Biochemist: The target is a RelE/ParE family toxin from a Herbaspirillum type II toxin-antitoxin system, with this sequence: MGLSVQQLAAVQEVLQDATHANALAALRSALPRLVCSRCDQEDMRGETPYWRGHRYALYLVDTDAHCWRVVDGPDEASGVVIVRFS

The starting design is a 69-residue minibinder: NPGESEEEREERFFLELYREILAKVERDGLSRREEVHRLVARVATERGEEQLIFQLQKRADRALEEAAQ

The predicted pose of the binder on its target:
């Protein structure tokens, strides 16, 4: 159905916490029902991040079809993709 | 692999799956983005690695784009 404000805040809080050695594992633990994936920065060239922090960019994705796609806002999102800045 | 981090394990699985996908793309003569995306989703799901679907699809998109140039 989409991501709630609370889910987005939890995602951003995890990504901003420098103590996580594996941010993807932390996301999956904090939000076990959320589809979470990681990509390289080059993989996401041409896509628009929803949010960009110091260490990570966050993309919202619709995972309802076989061909996953980046979406602009949380209403259409069923998952997230993160990219760690090198 | 007792010295392998979780990130290293995921990278190894990614490369293994991507090699399998490329072999099937060549075997079946797939060239359309939609065909390749379906193959990725199927293979990753069969392996219990749904978390890799998007990355595999984006990597395949890069390869198809470069082949078209």
């Amino acid at each position: 159905m989409g991501l709630s404000v609370q889910q987005l805040a939890a995602v951003q809080e995890v990504l901003q916490d420098a103590t996580h050695a594996n941010a993807l594992a932390a996301l999956r633990s904090a939000l076990p029902r959320l589809v979470c994936s990681r990509c390289d920065q080059e993989d996401m060239r041409g896509e628009t991040p929803y949010w960009r922090g110091h260490r990570y960019a966050l993309y919202l994705v619709d995972t309802d079809a076989h061909c996953w796609r980046v979406v602009d806002g949380p209403d259409e999102a069923s998952g997230v993709v993160i990219v760690r800045f090198s | 692999n007792p010295g392998e981090s979780e990130e290293e394990r995921e990278e190894r699985f990614f490369l293994e799956l991507y090699r399998e996908i490329l072999a099937k793309v060549e075997r079946d003569g797939l060239s359309r983005r939609e065909e390749v995306h379906r193959l990725v989703a199927r293979v990753a799901t069969e392996r219990g690695e749904e978390q890799l679907i998007f990355q595999l699809q984006k990597r395949a998109d890069r390869a198809l784009e470069e082949a078209a140039q």

How does it sit on the toxin?

Structural biologist: The structures and binding effects here are all computed predictions, not measurements. The binder's third helix makes most of the contacts. Its Phe54 nestles among the target's Cys39, Met44, Val61, Trp68 and Val81, while its Lys58, Arg59 and Arg62 pair with an acidic patch of Asp40, Glu42, Asp43 and Glu47. The second helix lies against target His66 and Cys67, and the first reaches target Asn22 and Arg28.

Biochemist: Should R38E go into an affinity-maturation round?

Structural biologist: It's optional; predicted binding seems unaffected. The binder's Arg38, on the second helix, rests against target His66, and glutamate does too, which suggests the contact depends little on charge. The edit isn't kept.

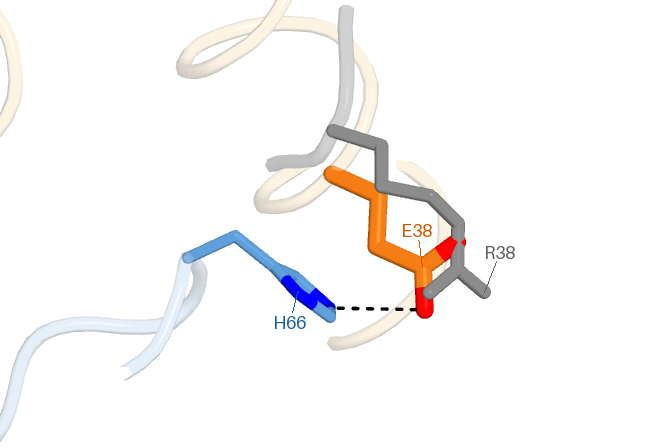
R38E beside target His66, with the old side chain gray, the new one orange and the target's residues blue. Only one of the repeated predictions is pictured each time, with dashes for its possible hydrogen bonds; the text counts only contacts that most of the models share.

Biochemist: Does F54L outperform the starting design?

Structural biologist: No, it is predicted to underperform. Phe54 fills a hydrophobic pocket, and with leucine the binder has no reliable placement. The smaller side chain may leave too much of the pocket empty.

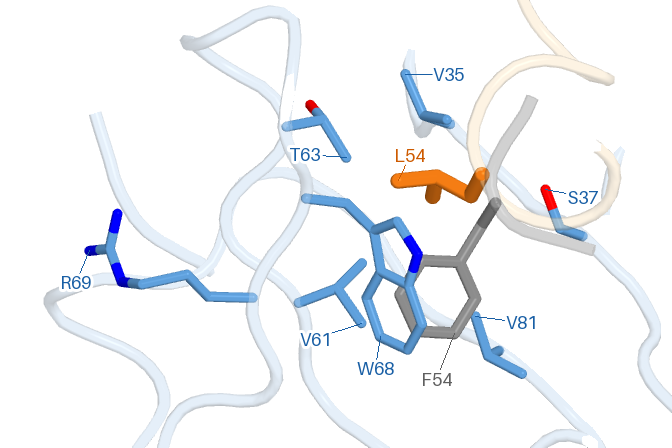
F54L among target residues including Val61, Trp68 and Val81.

Biochemist: Is A41G likely to harm binding?

Structural biologist: No, it is predicted to be neutral. Ala41, on the binder's second helix, touches target His66. Glycine gives up that contact, so the methyl group apparently adds little. Alanine stays.

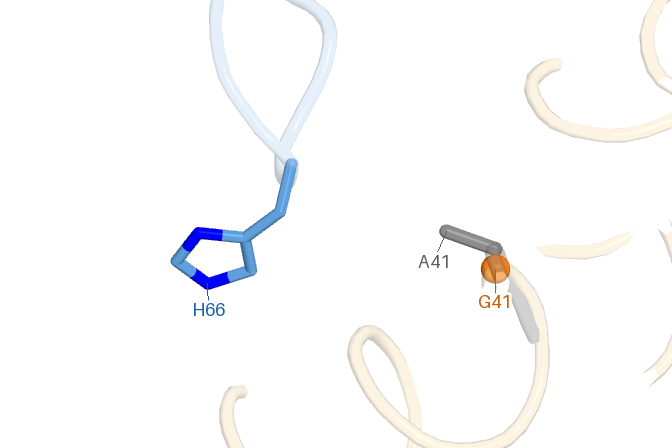
A41G beside target His66.

Biochemist: Is the effect of E10K/F54Y on affinity positive, negative or null?

Structural biologist: Strongly negative in the prediction, with no dependable pose. The binder's Glu10, on the first helix, forms a salt bridge with target Arg28, which lysine could repel. Tyrosine brings a hydroxyl to a greasy pocket. Either or both could be responsible.

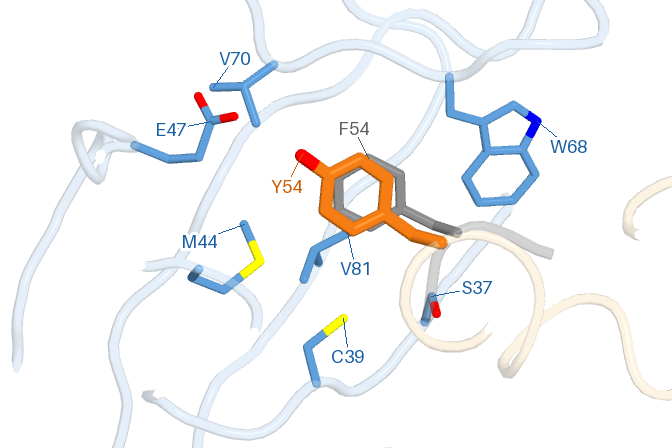
F54Y with target residues including Met44, Trp68 and Val81.

Biochemist: Is E7K deleterious to binding?

Structural biologist: Yes, it is predicted to be. Glu7, on the binder's first helix, leans on target Asn22, whereas lysine finds no steady partner. The binder also loses Glu10's bridge to target Arg28, Phe54's contact with Val61 and Lys58's with Met44, so the charge reversal may unsettle the wider interface.

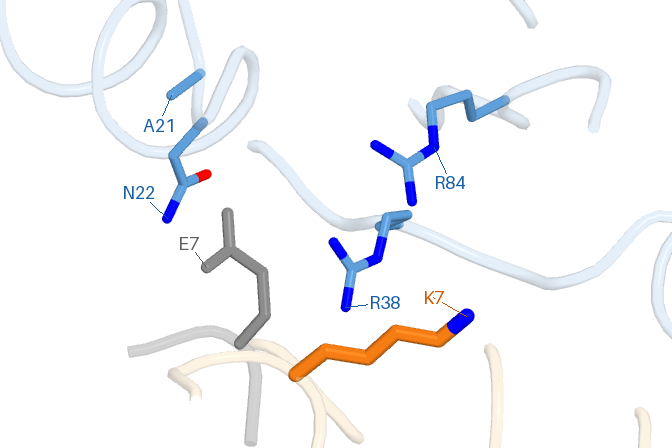
E7K near target Asn22, Arg38 and Arg84.

Biochemist: Should F54I go forward for maturation?

Structural biologist: No; it seems to undermine predicted binding, and the pose becomes uncertain. Isoleucine is hydrophobic, but like leucine it probably can't reproduce the broad, flat ring lying against target Trp68 and its neighbors.

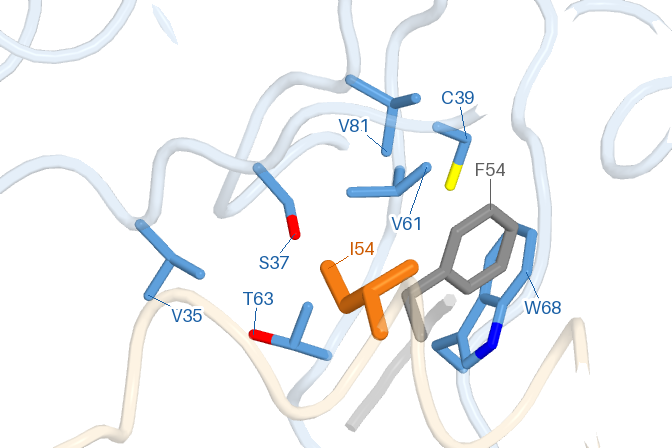
F54I among target residues including Cys39, Val61 and Trp68.

Biochemist: Is it fair to say E10L beats the starting design?

Structural biologist: No, it is computed to fall short. Leucine can't form the salt bridge to target Arg28, and no trustworthy pose emerges. With only this residue changed, the likely lesson is that the carboxylate matters.

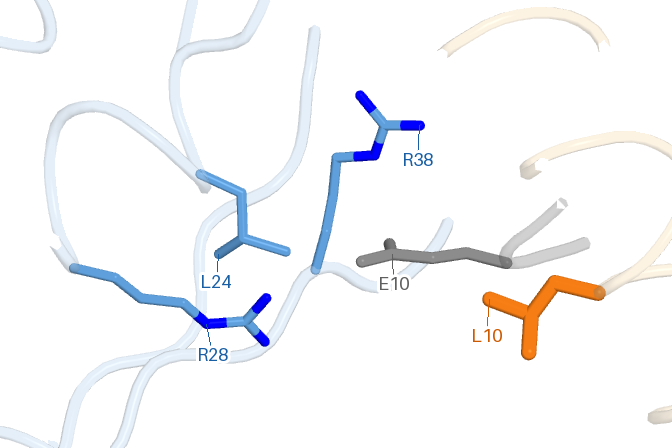
E10L near target Leu24, Arg28 and Arg38.

Biochemist: Is H37R/R38A likely to be harmful?

Structural biologist: Yes, according to the prediction. On the binder's second helix, Arg37 keeps histidine's contact with target Cys67, but Ala38 only grazes His66. Binder Gln57 also loses its hydrogen bond to the target's Trp68 backbone, and Arg62 its packing against Asp43. I can't divide the blame between the edits.

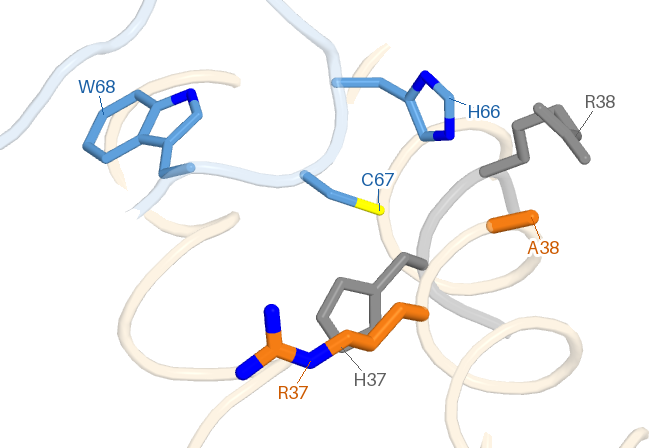
H37R/R38A with target His66, Cys67 and Trp68.

Biochemist: Is E10P/F54I positive, negative or null for affinity?

Structural biologist: Negative, as modelled, and the binder shifts. Its Pro10 loses the bridge to target Arg28 and may distort the helix. Its Ile54 still reaches target Val61, Trp68 and Val81, but no longer Cys39 or Met44, which fits an underfilled pocket.

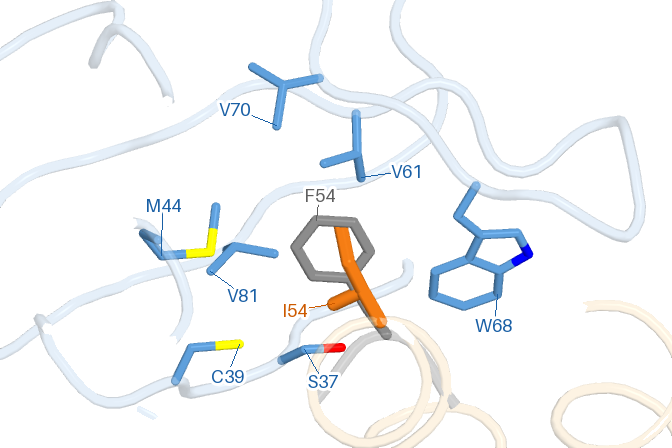
F54I with target residues including Cys39, Met44 and Trp68.

Biochemist: Is A41L/E49L deleterious?

Structural biologist: No, it is predicted to be advantageous, and becomes the best design so far. Binder Leu41 reaches target Trp68 as well as His66, and binder Glu34 now meets His66, though Lys58 and Arg62 lose some packing. Loop position 49 has no steady target contact before or after. Leucine's longer reach at 41 is a plausible cause, but the edits aren't separated, and both carry forward.

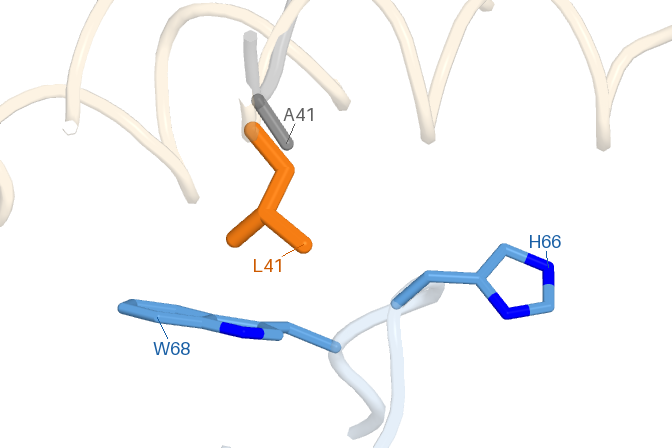
A41L beside target His66 and Trp68.

Biochemist: Should V40A join them?

Structural biologist: No; it is expected to weaken binding. Neither residue at this second-helix position holds on to the target. Yet the binder loses Glu10's bridge to target Arg28 and second-helix contacts with His66 and Cys67, while its Glu7 takes over Arg28 and its Glu50 meets Val35 and Ser37. Valine may support the binder's own helix packing.

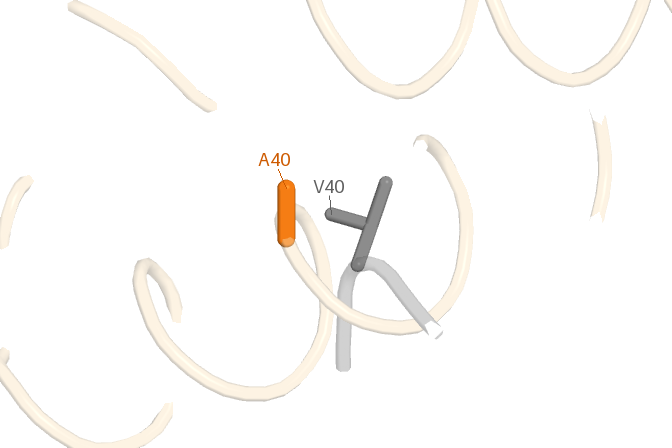
V40A, with the old binder laid onto the new pose and no target residue close enough to draw.

Biochemist: Does Q55K outperform the best design so far?

Structural biologist: Yes, it is predicted to, and it is kept. The third helix's Gln55 touches target Cys39 and hydrogen-bonds to Asp43. Lysine lies against both, and its charge probably suits the acidic patch. Binder Phe54 also gains target Val70, although Lys58 leaves Asp43 and Arg62 loses its bridge to Glu42.

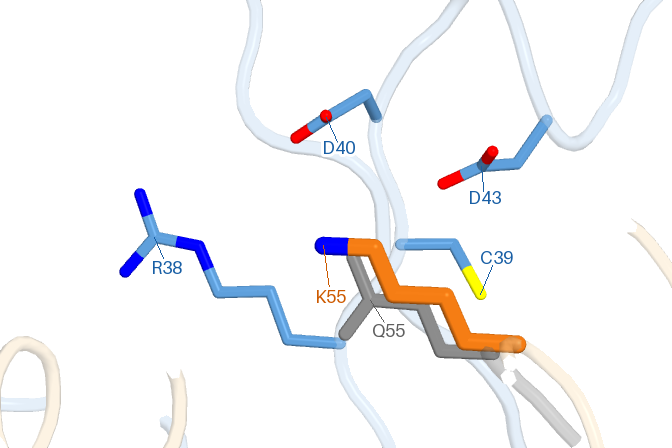
Q55K with target Arg38, Cys39, Asp40 and Asp43.

Biochemist: Is E7T/E50F likely to hurt?

Structural biologist: Yes, the predicted harm is large. By now the binder's Glu7 pairs with target Arg38, and its Glu50, on the third helix, just brushes target Val35 and Trp68. Threonine removes a charge and phenylalanine adds bulk, but without a credible pose the cause stays open.

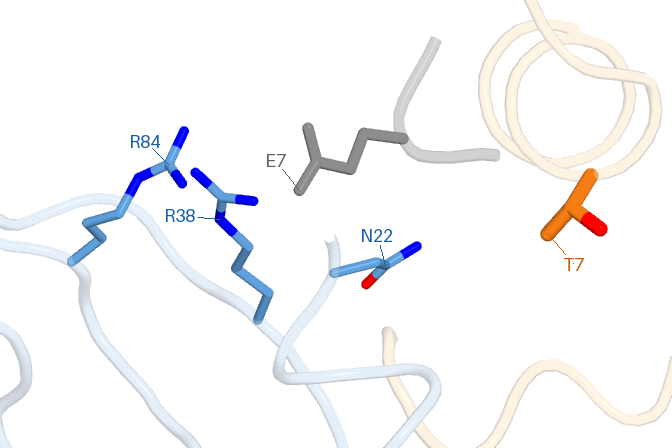
E7T laid onto the earlier design's pose, near target Asn22, Arg38 and Arg84.

Biochemist: Which way does E10R/K55E move affinity, if at all?

Structural biologist: Sharply down, in the prediction. Binder Arg10 gives up the bridge to target Arg28 and hydrogen-bonds to the backbone of target Arg38, close to its positive charge. Binder Glu55 still touches target Cys39 but sits near the negative Asp43. Repulsion at both sites may contribute.

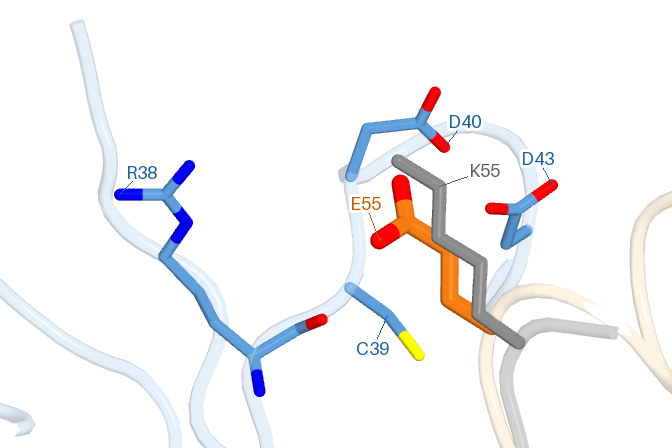
K55E with target Arg38, Cys39, Asp40 and Asp43.

Biochemist: Is E65R deleterious?

Structural biologist: Yes, severely so as computed. Neither side chain at this third-helix position steadily contacts the target. Binder Phe54 loses touch with target Arg69 and Val70, but the contacts don't really explain so large a drop.

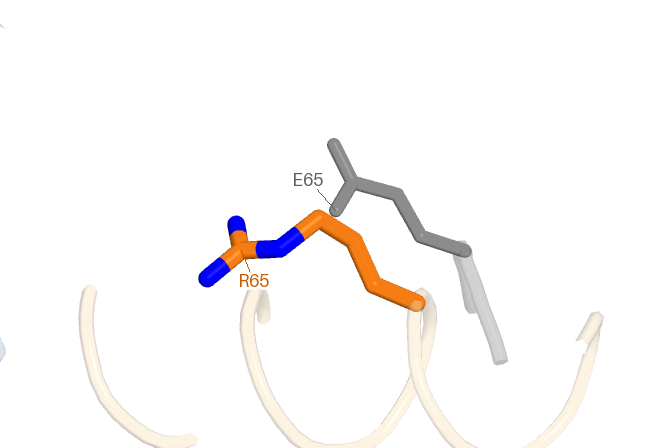
E65R, with no target residue close enough to draw.

Biochemist: Should E11D go into the maturation round?

Structural biologist: Yes; it seems to boost predicted binding, giving a new best design so far. The first helix's Glu11 has no steady target partner, whereas aspartate forms a salt bridge with target Arg38. The shorter side chain presumably positions the same charge better, even though binder Lys55 now lies near that arginine too.

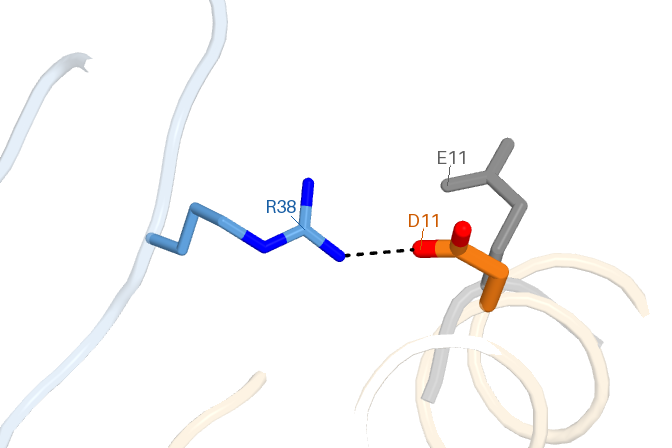
E11D beside target Arg38.

Biochemist: Does H37Y outperform that design?

Structural biologist: No, it is predicted to do far worse. Tyrosine rests against target Cys67 just as histidine does, so the contacts offer no explanation. The larger ring might fit poorly, but that is a guess.

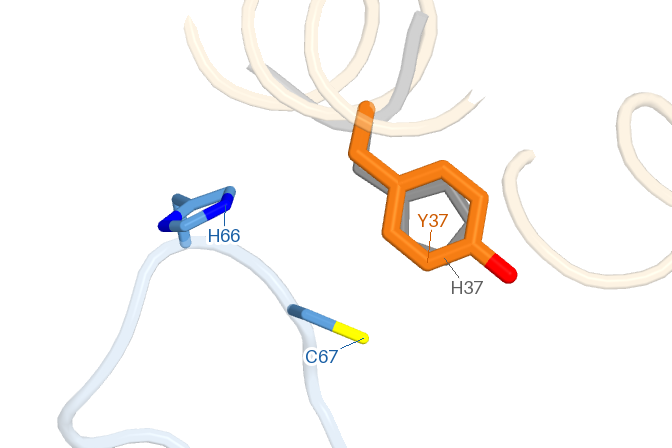
H37Y beside target His66 and Cys67.

Biochemist: Which design is best overall?

Structural biologist: The one carrying E11D/A41L/E49L/Q55K, which has a confidently modelled interface and is predicted to bind far better than the start: NPGESEEEREDRFFLELYREILAKVERDGLSRREEVHRLVLRVATERGLEQLIFKLQKRADRALEEAAQ

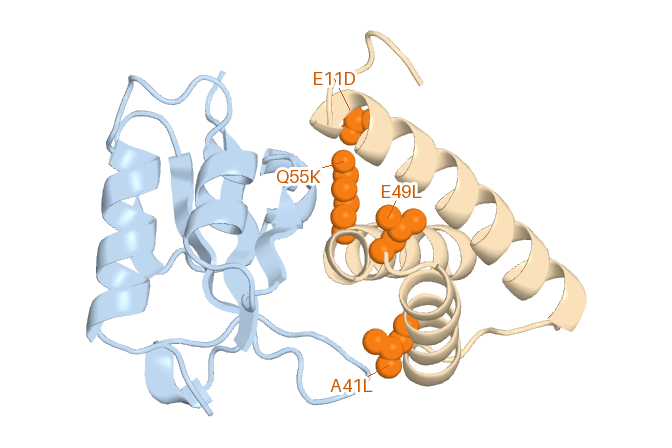
The whole final complex, with the target pale blue, the binder pale orange and side chains that differ from the start as orange spheres.

Biochemist: So what does this target want from a binder?

Structural biologist: The predictions favor a hydrophobic center flanked by matched charges. Phenylalanine at binder position 54 fills the pocket around target Val61, Trp68 and Val81, with binder Ile53 alongside and Gln51 and Gln57 hydrogen-bonding to the target. On one flank, the binder's acidic Glu7, Glu10 and Asp11 meet target Arg84, Arg28 and Arg38. On the other, its basic Lys55, Lys58, Arg59 and Arg62 face target Asp40, Asp43 and Glu47. Histidine at 37 suits target Cys67, and leucines at 41 and 49 are favored as a pair, while position 38 tolerates glutamate.

They disfavor smaller aliphatic residues at 54, losing the acids at 7 or 10, and tyrosine at 37. An acid at 55 is suspect too, though it appears only alongside another edit. They also favor keeping the binder's Val40 and Glu65, since a residue with no steady target contact isn't necessarily free to change.